# Editing a nanobody against a HutD/Ves family protein

The starting design is a 115-residue nanobody that sits against strands and adjoining loops of a HutD/Ves family protein from Kallipyga. All structures and effects on binding here are computed, and none has been measured.

Target sequence: MRIIPPDAFRRSTWSGGETTELTIFPEGENFKDRTFLFRISSASFTGTESVFSDFTGYQRYILPLAGSLWLAHADPQGQPLYRRDLVPYEVDYFSGAWTTQSGNSLDCRDFNLIVREDLPTQLAVLRPGEAYVPKRRGLLFAYSPADARIRLGSGDPQDLPAGHLALVEEEDALFLLEVVSAESPLVVGEVGVGEKAQKILLVEK

Starting nanobody, numbered sequentially along its chain: QVQLQESGGGLVQPGGSLRLSCAASGSISDFYAVGWYRQPPGKQREWVATIINEGTKSYADSVKGRFAISRDNAKNTVYLQMNDLKPEDTAVYYCNAVSYRGASWGQGTQVTVSS

The nanobody lies along target residues 80 to 85. From its framework, Tyr37 and Trp105 rest on target Pro80, and Trp47 on Arg83. Binder Asn96, Thr50 and Ser58 hydrogen-bond to the target backbone at Leu81, Arg83 and Asp85, respectively. The binding loops add side-chain packing: Ala33 of CDR1 and Val98 of CDR3 meet target Tyr82, while Ile52 of CDR2 meets Arg84.

Each design is made from the best so far, the incumbent, and compared with it.

## 1. Glu54Phe and Gly55Ser

Neither Glu54 nor Gly55, both in CDR2, touches the target steadily. Is Glu54Phe with Gly55Ser a gain or a loss for binding, in your view?

Seemingly a large loss, by prediction. The model finds no reliable placement for the nanobody, and this design cannot separate the two edits.

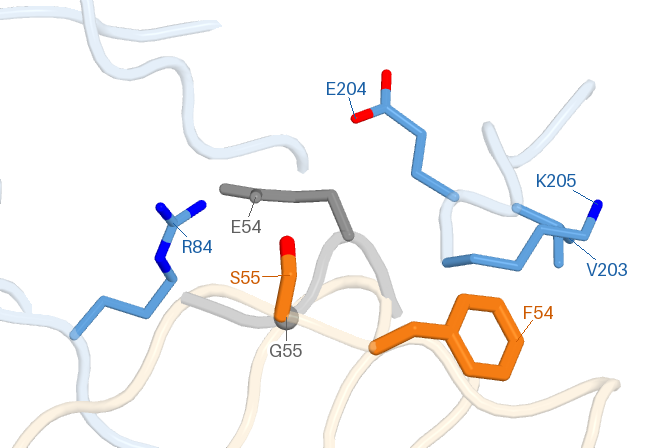
Glu54Phe and Gly55Ser overlaid on the earlier pose near target Arg84, Val203, Glu204 and Lys205, with old side chains gray, new ones orange and target residues blue. Throughout, dashed lines are the polar contacts of just the one model drawn; a bond that most other predictions lack is treated as absent in the text.

## 2. Gly55Ser

Does Gly55Ser alone, at a position with no steady target contact, make the nanobody bind better?

No, predicted binding is far worse, again without a dependable pose. Glycine allows backbone angles that other residues resist, so the CDR2 turn may need it.

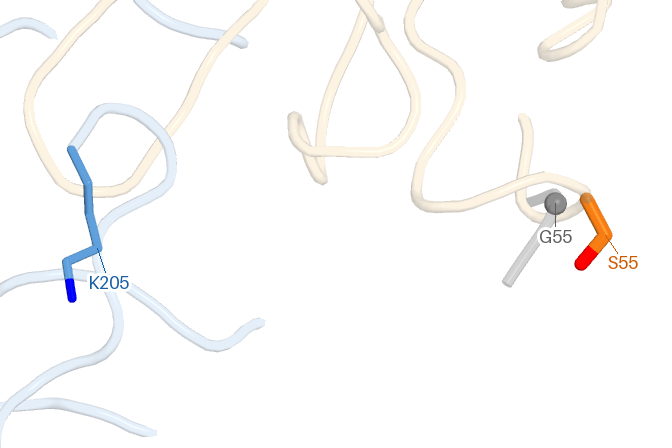
Gly55Ser with target Lys205.

## 3. Tyr100Ser

Tyr100 in CDR3 lies against target Tyr93 and Ser95 and hydrogen-bonds to the backbone of target Tyr58. Which word describes the effect of Tyr100Ser?

Decline, and the predicted drop is steep. The nanobody shifts, and the Ser100 backbone bonds to target Trp98. Binder Tyr32 leaves target Tyr82 and Asp92 for Trp98, while binder Ser58 stops packing against Asp85. Serine is probably too short to brace this edge.

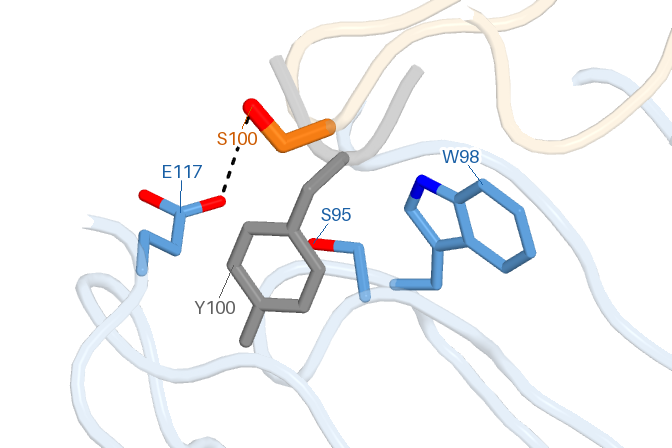
Tyr100Ser near target Ser95, Trp98 and Glu117, with the old binder overlaid on the new pose.

## 4. Thr50Tyr and Thr56Gln

In CDR2, Thr50 touches target Tyr82 and bonds to the Arg83 backbone, while Thr56 grazes Arg84 and Glu90. What is the expected effect of Thr50Tyr with Thr56Gln?

They are expected to diminish binding greatly, and no clear pose emerges. A tyrosine ring may not fit where threonine reaches the target backbone, though either edit could be responsible.

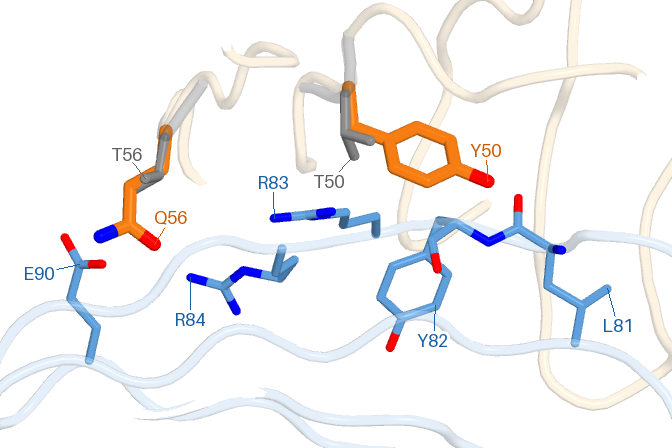
Thr50Tyr and Thr56Gln overlaid on the earlier pose beside target Leu81 to Arg84 and Glu90.

## 5. Ala33Leu

Ala33 in CDR1 sits against target Tyr82. Would you expect Ala33Leu to help the nanobody engage?

No, the prediction is that it hinders engagement severely, leaving the placement uncertain. The space beside the ring may admit a methyl group and little more.

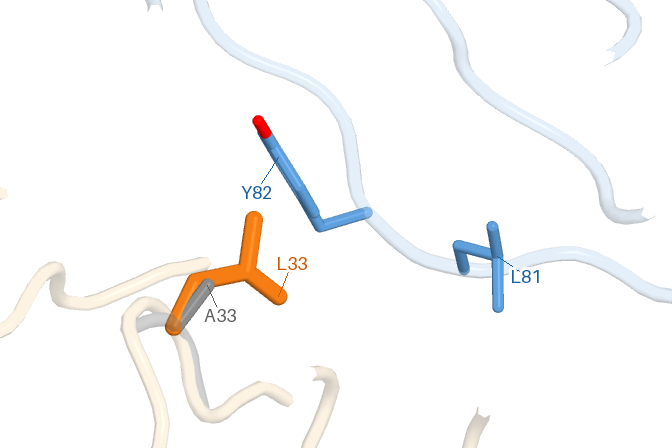
Ala33Leu overlaid on the earlier pose beside target Leu81 and Tyr82.

## 6. Asn53Arg

Asn53 in CDR2 has no lasting contact with the target. Would you call Asn53Arg a gain or a loss?

A heavy predicted loss, with no trustworthy pose. The contacts do not explain it, although a long, charged side chain might disturb the loop.

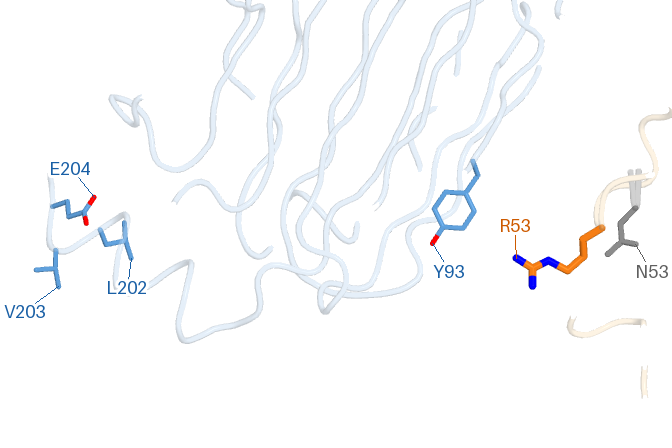
Asn53Arg with target Tyr93, Leu202, Val203 and Glu204.

## 7. Phe31Leu and Thr56Gly

Phe31 in CDR1 makes no steady contact, and Thr56 in CDR2 only brushes target Arg84 and Glu90. Do Phe31Leu and Thr56Gly together improve binding?

Yes, predicted binding goes up, and both edits enter the incumbent. Leu31 has no regular partner either, and Gly56 just grazes Arg84. The clearer change is at binder Tyr32, which gives up target Tyr82 and Asp92, hydrogen-bonds to Gln59 and settles against Phe94 and Trp98. A smaller neighbor or a more flexible CDR2 may permit this, but neither edit can take sole credit.

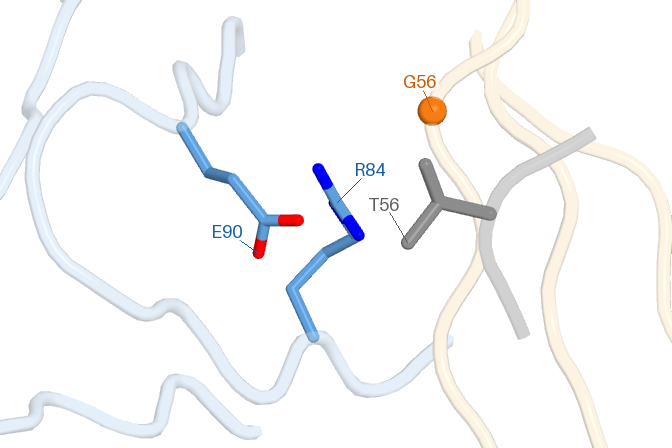
Thr56Gly beside target Arg84 and Glu90.

## 8. Ser58Asp

Ser58 in CDR2 now nestles against target Arg84 and Asp85, hydrogen-bonding to the former and to the backbone of the latter. What does Ser58Asp bring?

Decline, a sharp one in the model, which cannot place the nanobody reliably. Aspartate might seem to suit Arg84, but it lacks serine's hydroxyl donor and would probably be repelled by Asp85.

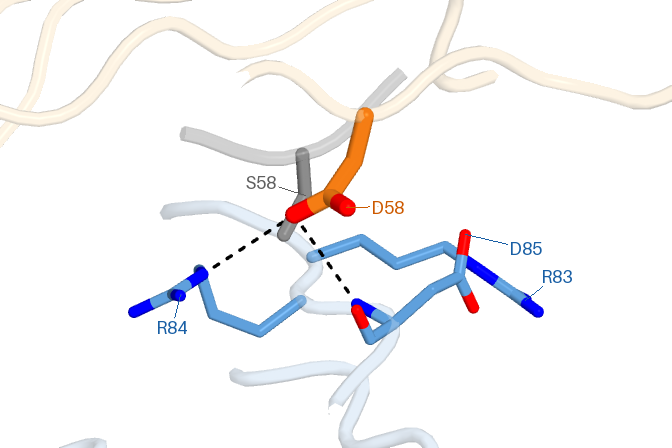
Ser58Asp beside target Arg83, Arg84 and Asp85.

## 9. Tyr32Asp and Ser58Asp

Binder Tyr32 bonds to target Gln59 amid Tyr93, Phe94 and Trp98, while binder Ser58 holds Arg84 and Asp85. What effect should Tyr32Asp with Ser58Asp have?

The pair is expected to weaken binding greatly, and it yields no convincing pose. A charge would probably suit the aromatic patch poorly, but Ser58Asp is so damaging alone that the cost of Tyr32Asp stays unknown.

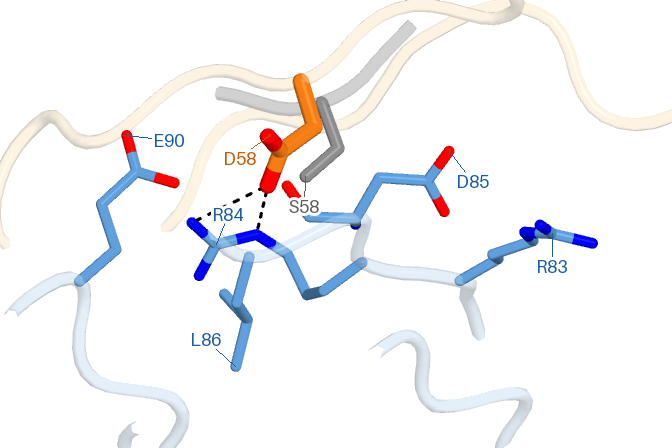
Ser58Asp with target Arg83 to Leu86 and Glu90.

## 10. Lys57Trp and Tyr100Leu

Lys57 in CDR2 bonds through its backbone to target Arg84, and Tyr100 in CDR3 now only skims Trp98. Should Lys57Trp with Tyr100Leu help engagement?

No, modeled engagement suffers badly. Trp57 hardly reaches Arg84, Leu100 finds no steady partner, and binder Tyr32 loses its bond to target Gln59. The missing hydrogen bonds may explain the drop, with each edit's share unresolved.

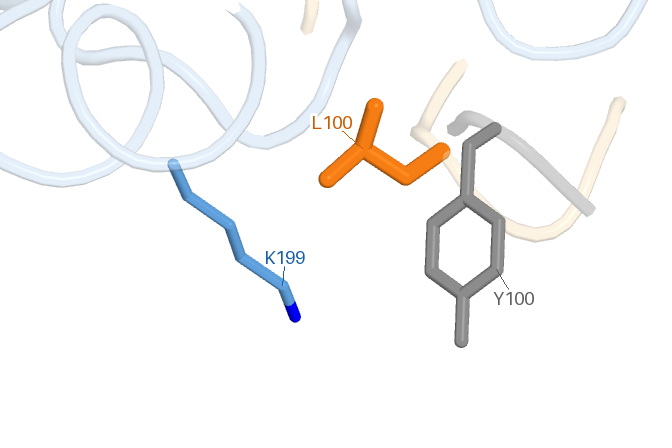
Tyr100Leu with target Lys199.

## 11. Glu54Asp and Ser58Asn

In CDR2, Glu54 lightly touches target Val91, and Ser58 bonds to Arg84 and the Asp85 backbone. Is Glu54Asp with Ser58Asn a gain or a loss?

Seemingly a large loss in computed binding, with no settled pose. Asparagine is neutral, so size may matter at position 58 as well as charge, although Glu54Asp could also contribute.

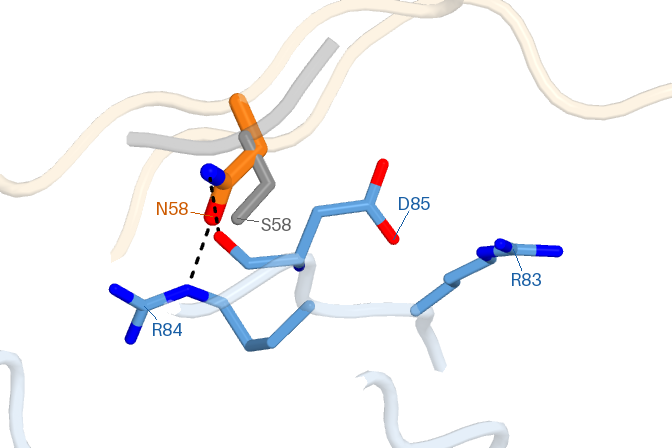
Ser58Asn beside target Arg83, Arg84 and Asp85.

## 12. Tyr100Arg

Binder Tyr100 has only its glancing contact with target Trp98. Does Tyr100Arg make the nanobody bind better?

Yes, modeled binding rises, and this design becomes the incumbent. Arg100 forms a salt bridge with target Glu117, and its backbone hydrogen-bonds to Trp98. Arginine's reach and positive charge probably provide a pairing that tyrosine, serine and leucine cannot.

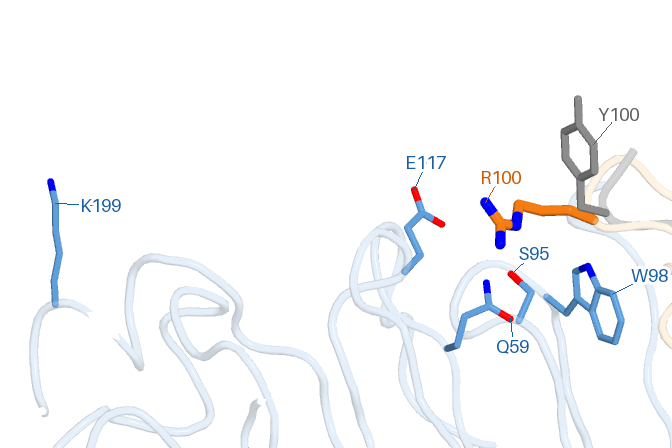
Tyr100Arg among target Gln59, Ser95, Trp98, Glu117 and Lys199.

## 13. Gly56Asp

Gly56 in CDR2 sits just within reach of target Arg84. What verdict sums up Gly56Asp?

Decline, and a large one by prediction. Asp56 does form a salt bridge with Arg84, but binder Tyr32 and Arg100 lose their hydrogen bonds to target Gln59 and Trp98. A local attraction apparently comes at the expense of the fit elsewhere.

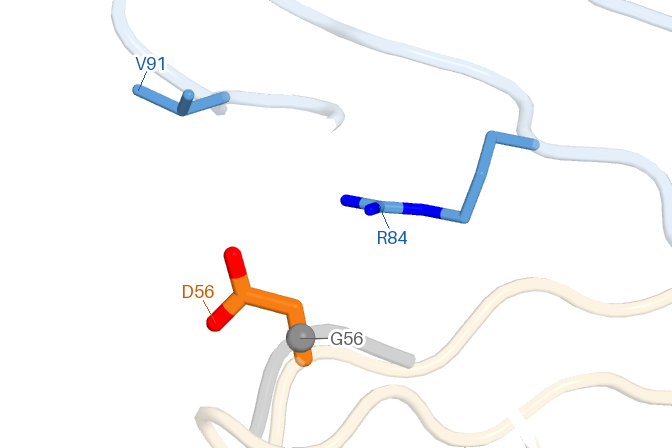
Gly56Asp beside target Arg84 and Val91.

## 14. Asn96Leu

Asn96 in CDR3 hydrogen-bonds to the backbone of target Leu81. What is Asn96Leu expected to do?

It is expected to diminish binding sharply. Leu96 rests against Leu81, but its side chain cannot hydrogen-bond. Binder Ile52 and Glu54 gain contact with target Tyr82 and Tyr93, while Arg100 loses its backbone bond to target Trp98. Extra packing seems a poor substitute for the polar link.

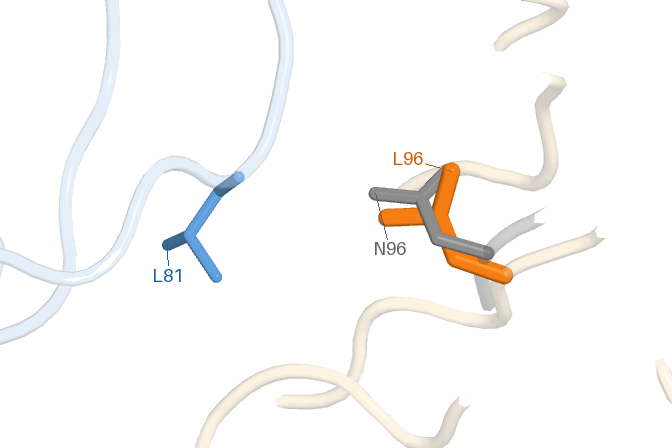
Asn96Leu beside target Leu81.

## 15. Gly56Arg and Gly102Ile

Gly56 in CDR2 brushes target Arg84, and Gly102 in CDR3 brushes Leu81. Would you expect Gly56Arg with Gly102Ile to help?

No, they are predicted to hinder engagement greatly, and the pose becomes uncertain. Both replace glycine with bulk, and Arg56 would bring a positive charge near Arg84, so either may be at fault.

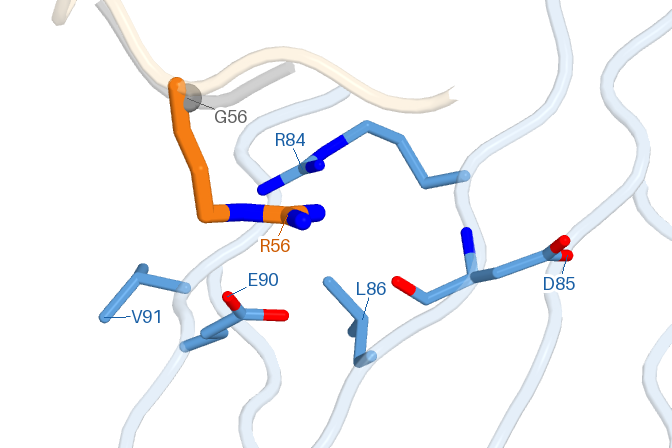
Gly56Arg overlaid on the earlier pose near target Arg84 to Leu86, Glu90 and Val91.

## 16. Ala33Pro

Binder Ala33 still rests on target Tyr82. In your view, is Ala33Pro a gain or a loss?

The model gives a large loss. Pro33 keeps that contact, but neighboring Tyr32 lets go of target Gln59, Tyr93 and Phe94. Proline's constrained backbone probably reshapes CDR1, so this position seems to tolerate neither that restriction nor leucine's bulk.

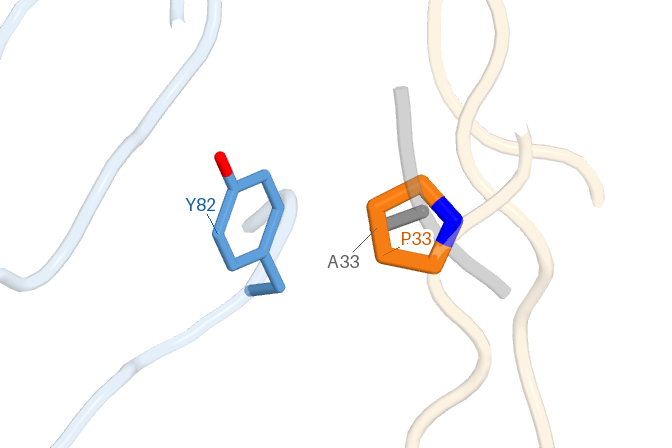
Ala33Pro beside target Tyr82.

## 17. Ile52Thr

Ile52 in CDR2 leans on target Arg84. Does Ile52Thr make for better binding?

Yes, predicted binding goes up, and the edit joins the incumbent. Thr52 still lies against Arg84, although binder Arg100 loses its backbone bond to target Trp98. The contacts do not explain the gain, but a smaller, polar side chain may suit this charged neighbor.

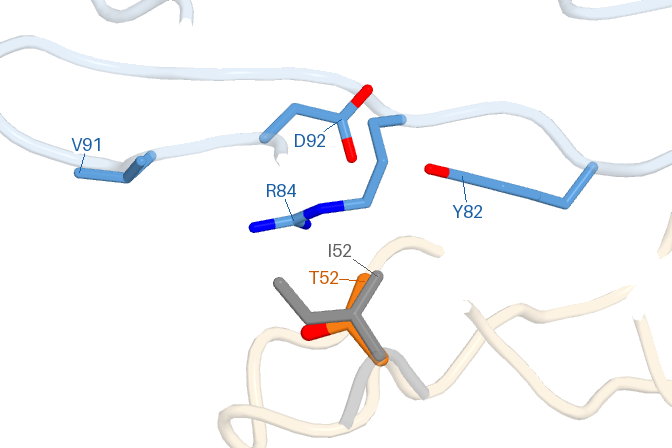
Ile52Thr among target Tyr82, Arg84, Val91 and Asp92.

## 18. Gly56Asn

Binder Gly56 remains in faint contact with target Arg84. Which word fits the consequence of Gly56Asn?

Decline, with computed binding far worse. Asn56 presses against Arg84, while binder Ser58 loses its hydrogen bond to that residue and Tyr32 its bond to target Gln59. Even a neutral side chain here appears to unsettle the interface.

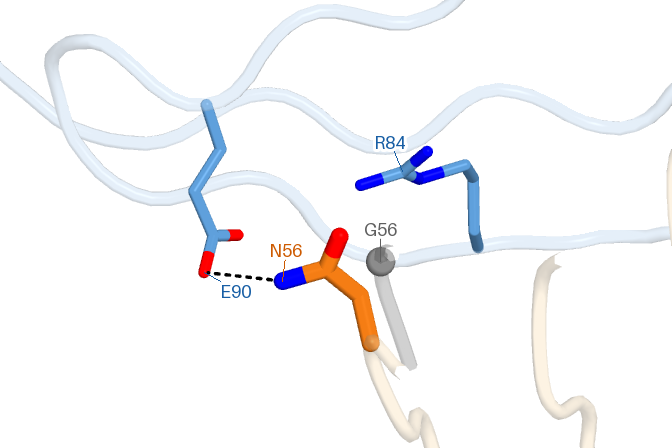
Gly56Asn beside target Arg84 and Glu90.

## What this target wants from a binder

The best design carries Phe31Leu, Ile52Thr, Thr56Gly and Tyr100Arg. It is predicted to bind far better than the start, with a confidently modeled interface.

Final sequence: QVQLQESGGGLVQPGGSLRLSCAASGSISDLYAVGWYRQPPGKQREWVATITNEGGKSYADSVKGRFAISRDNAKNTVYLQMNDLKPEDTAVYYCNAVSRRGASWGQGTQVTVSS

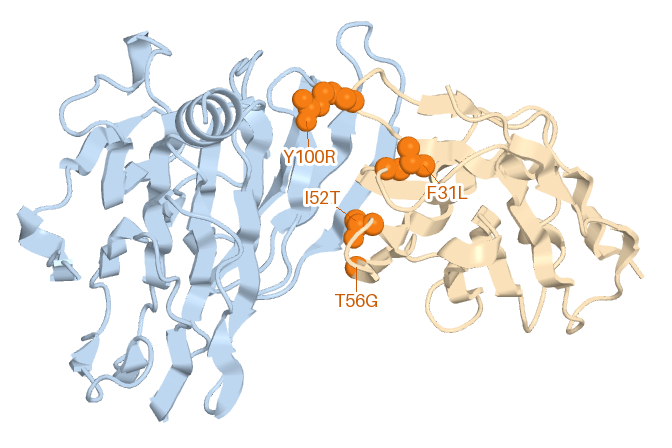
The whole final complex, with the target pale blue, the binder pale orange and side chains that differ from the start as orange spheres.

The predictions favor compact polar side chains that bond to the target's backbone: binder Asn96 at Leu81, Thr50 at Arg83 and Ser58 at Asp85. Around them, binder Tyr37 covers target Pro80 and bonds to the Leu81 backbone, Trp47 covers Arg83, and Ala33 and Val98 fit against Tyr82. To one side, the models favor binder Tyr32 bonded to Gln59 among the target's aromatic rings, and a long, positive residue at binder position 100 to reach Glu117.

Near target Arg84, they favor small, uncharged residues, with threonine at binder position 52, serine at 58 and glycine at 55 and 56. They disfavor aspartate at 56 or 58 despite the nearby positive charge, along with asparagine at 56, arginine at 53, leucine or proline at 33, and leucine at 96. An added contact tends to lower predicted binding when it costs the hydrogen bonds of Tyr32, Ser58 or Asn96.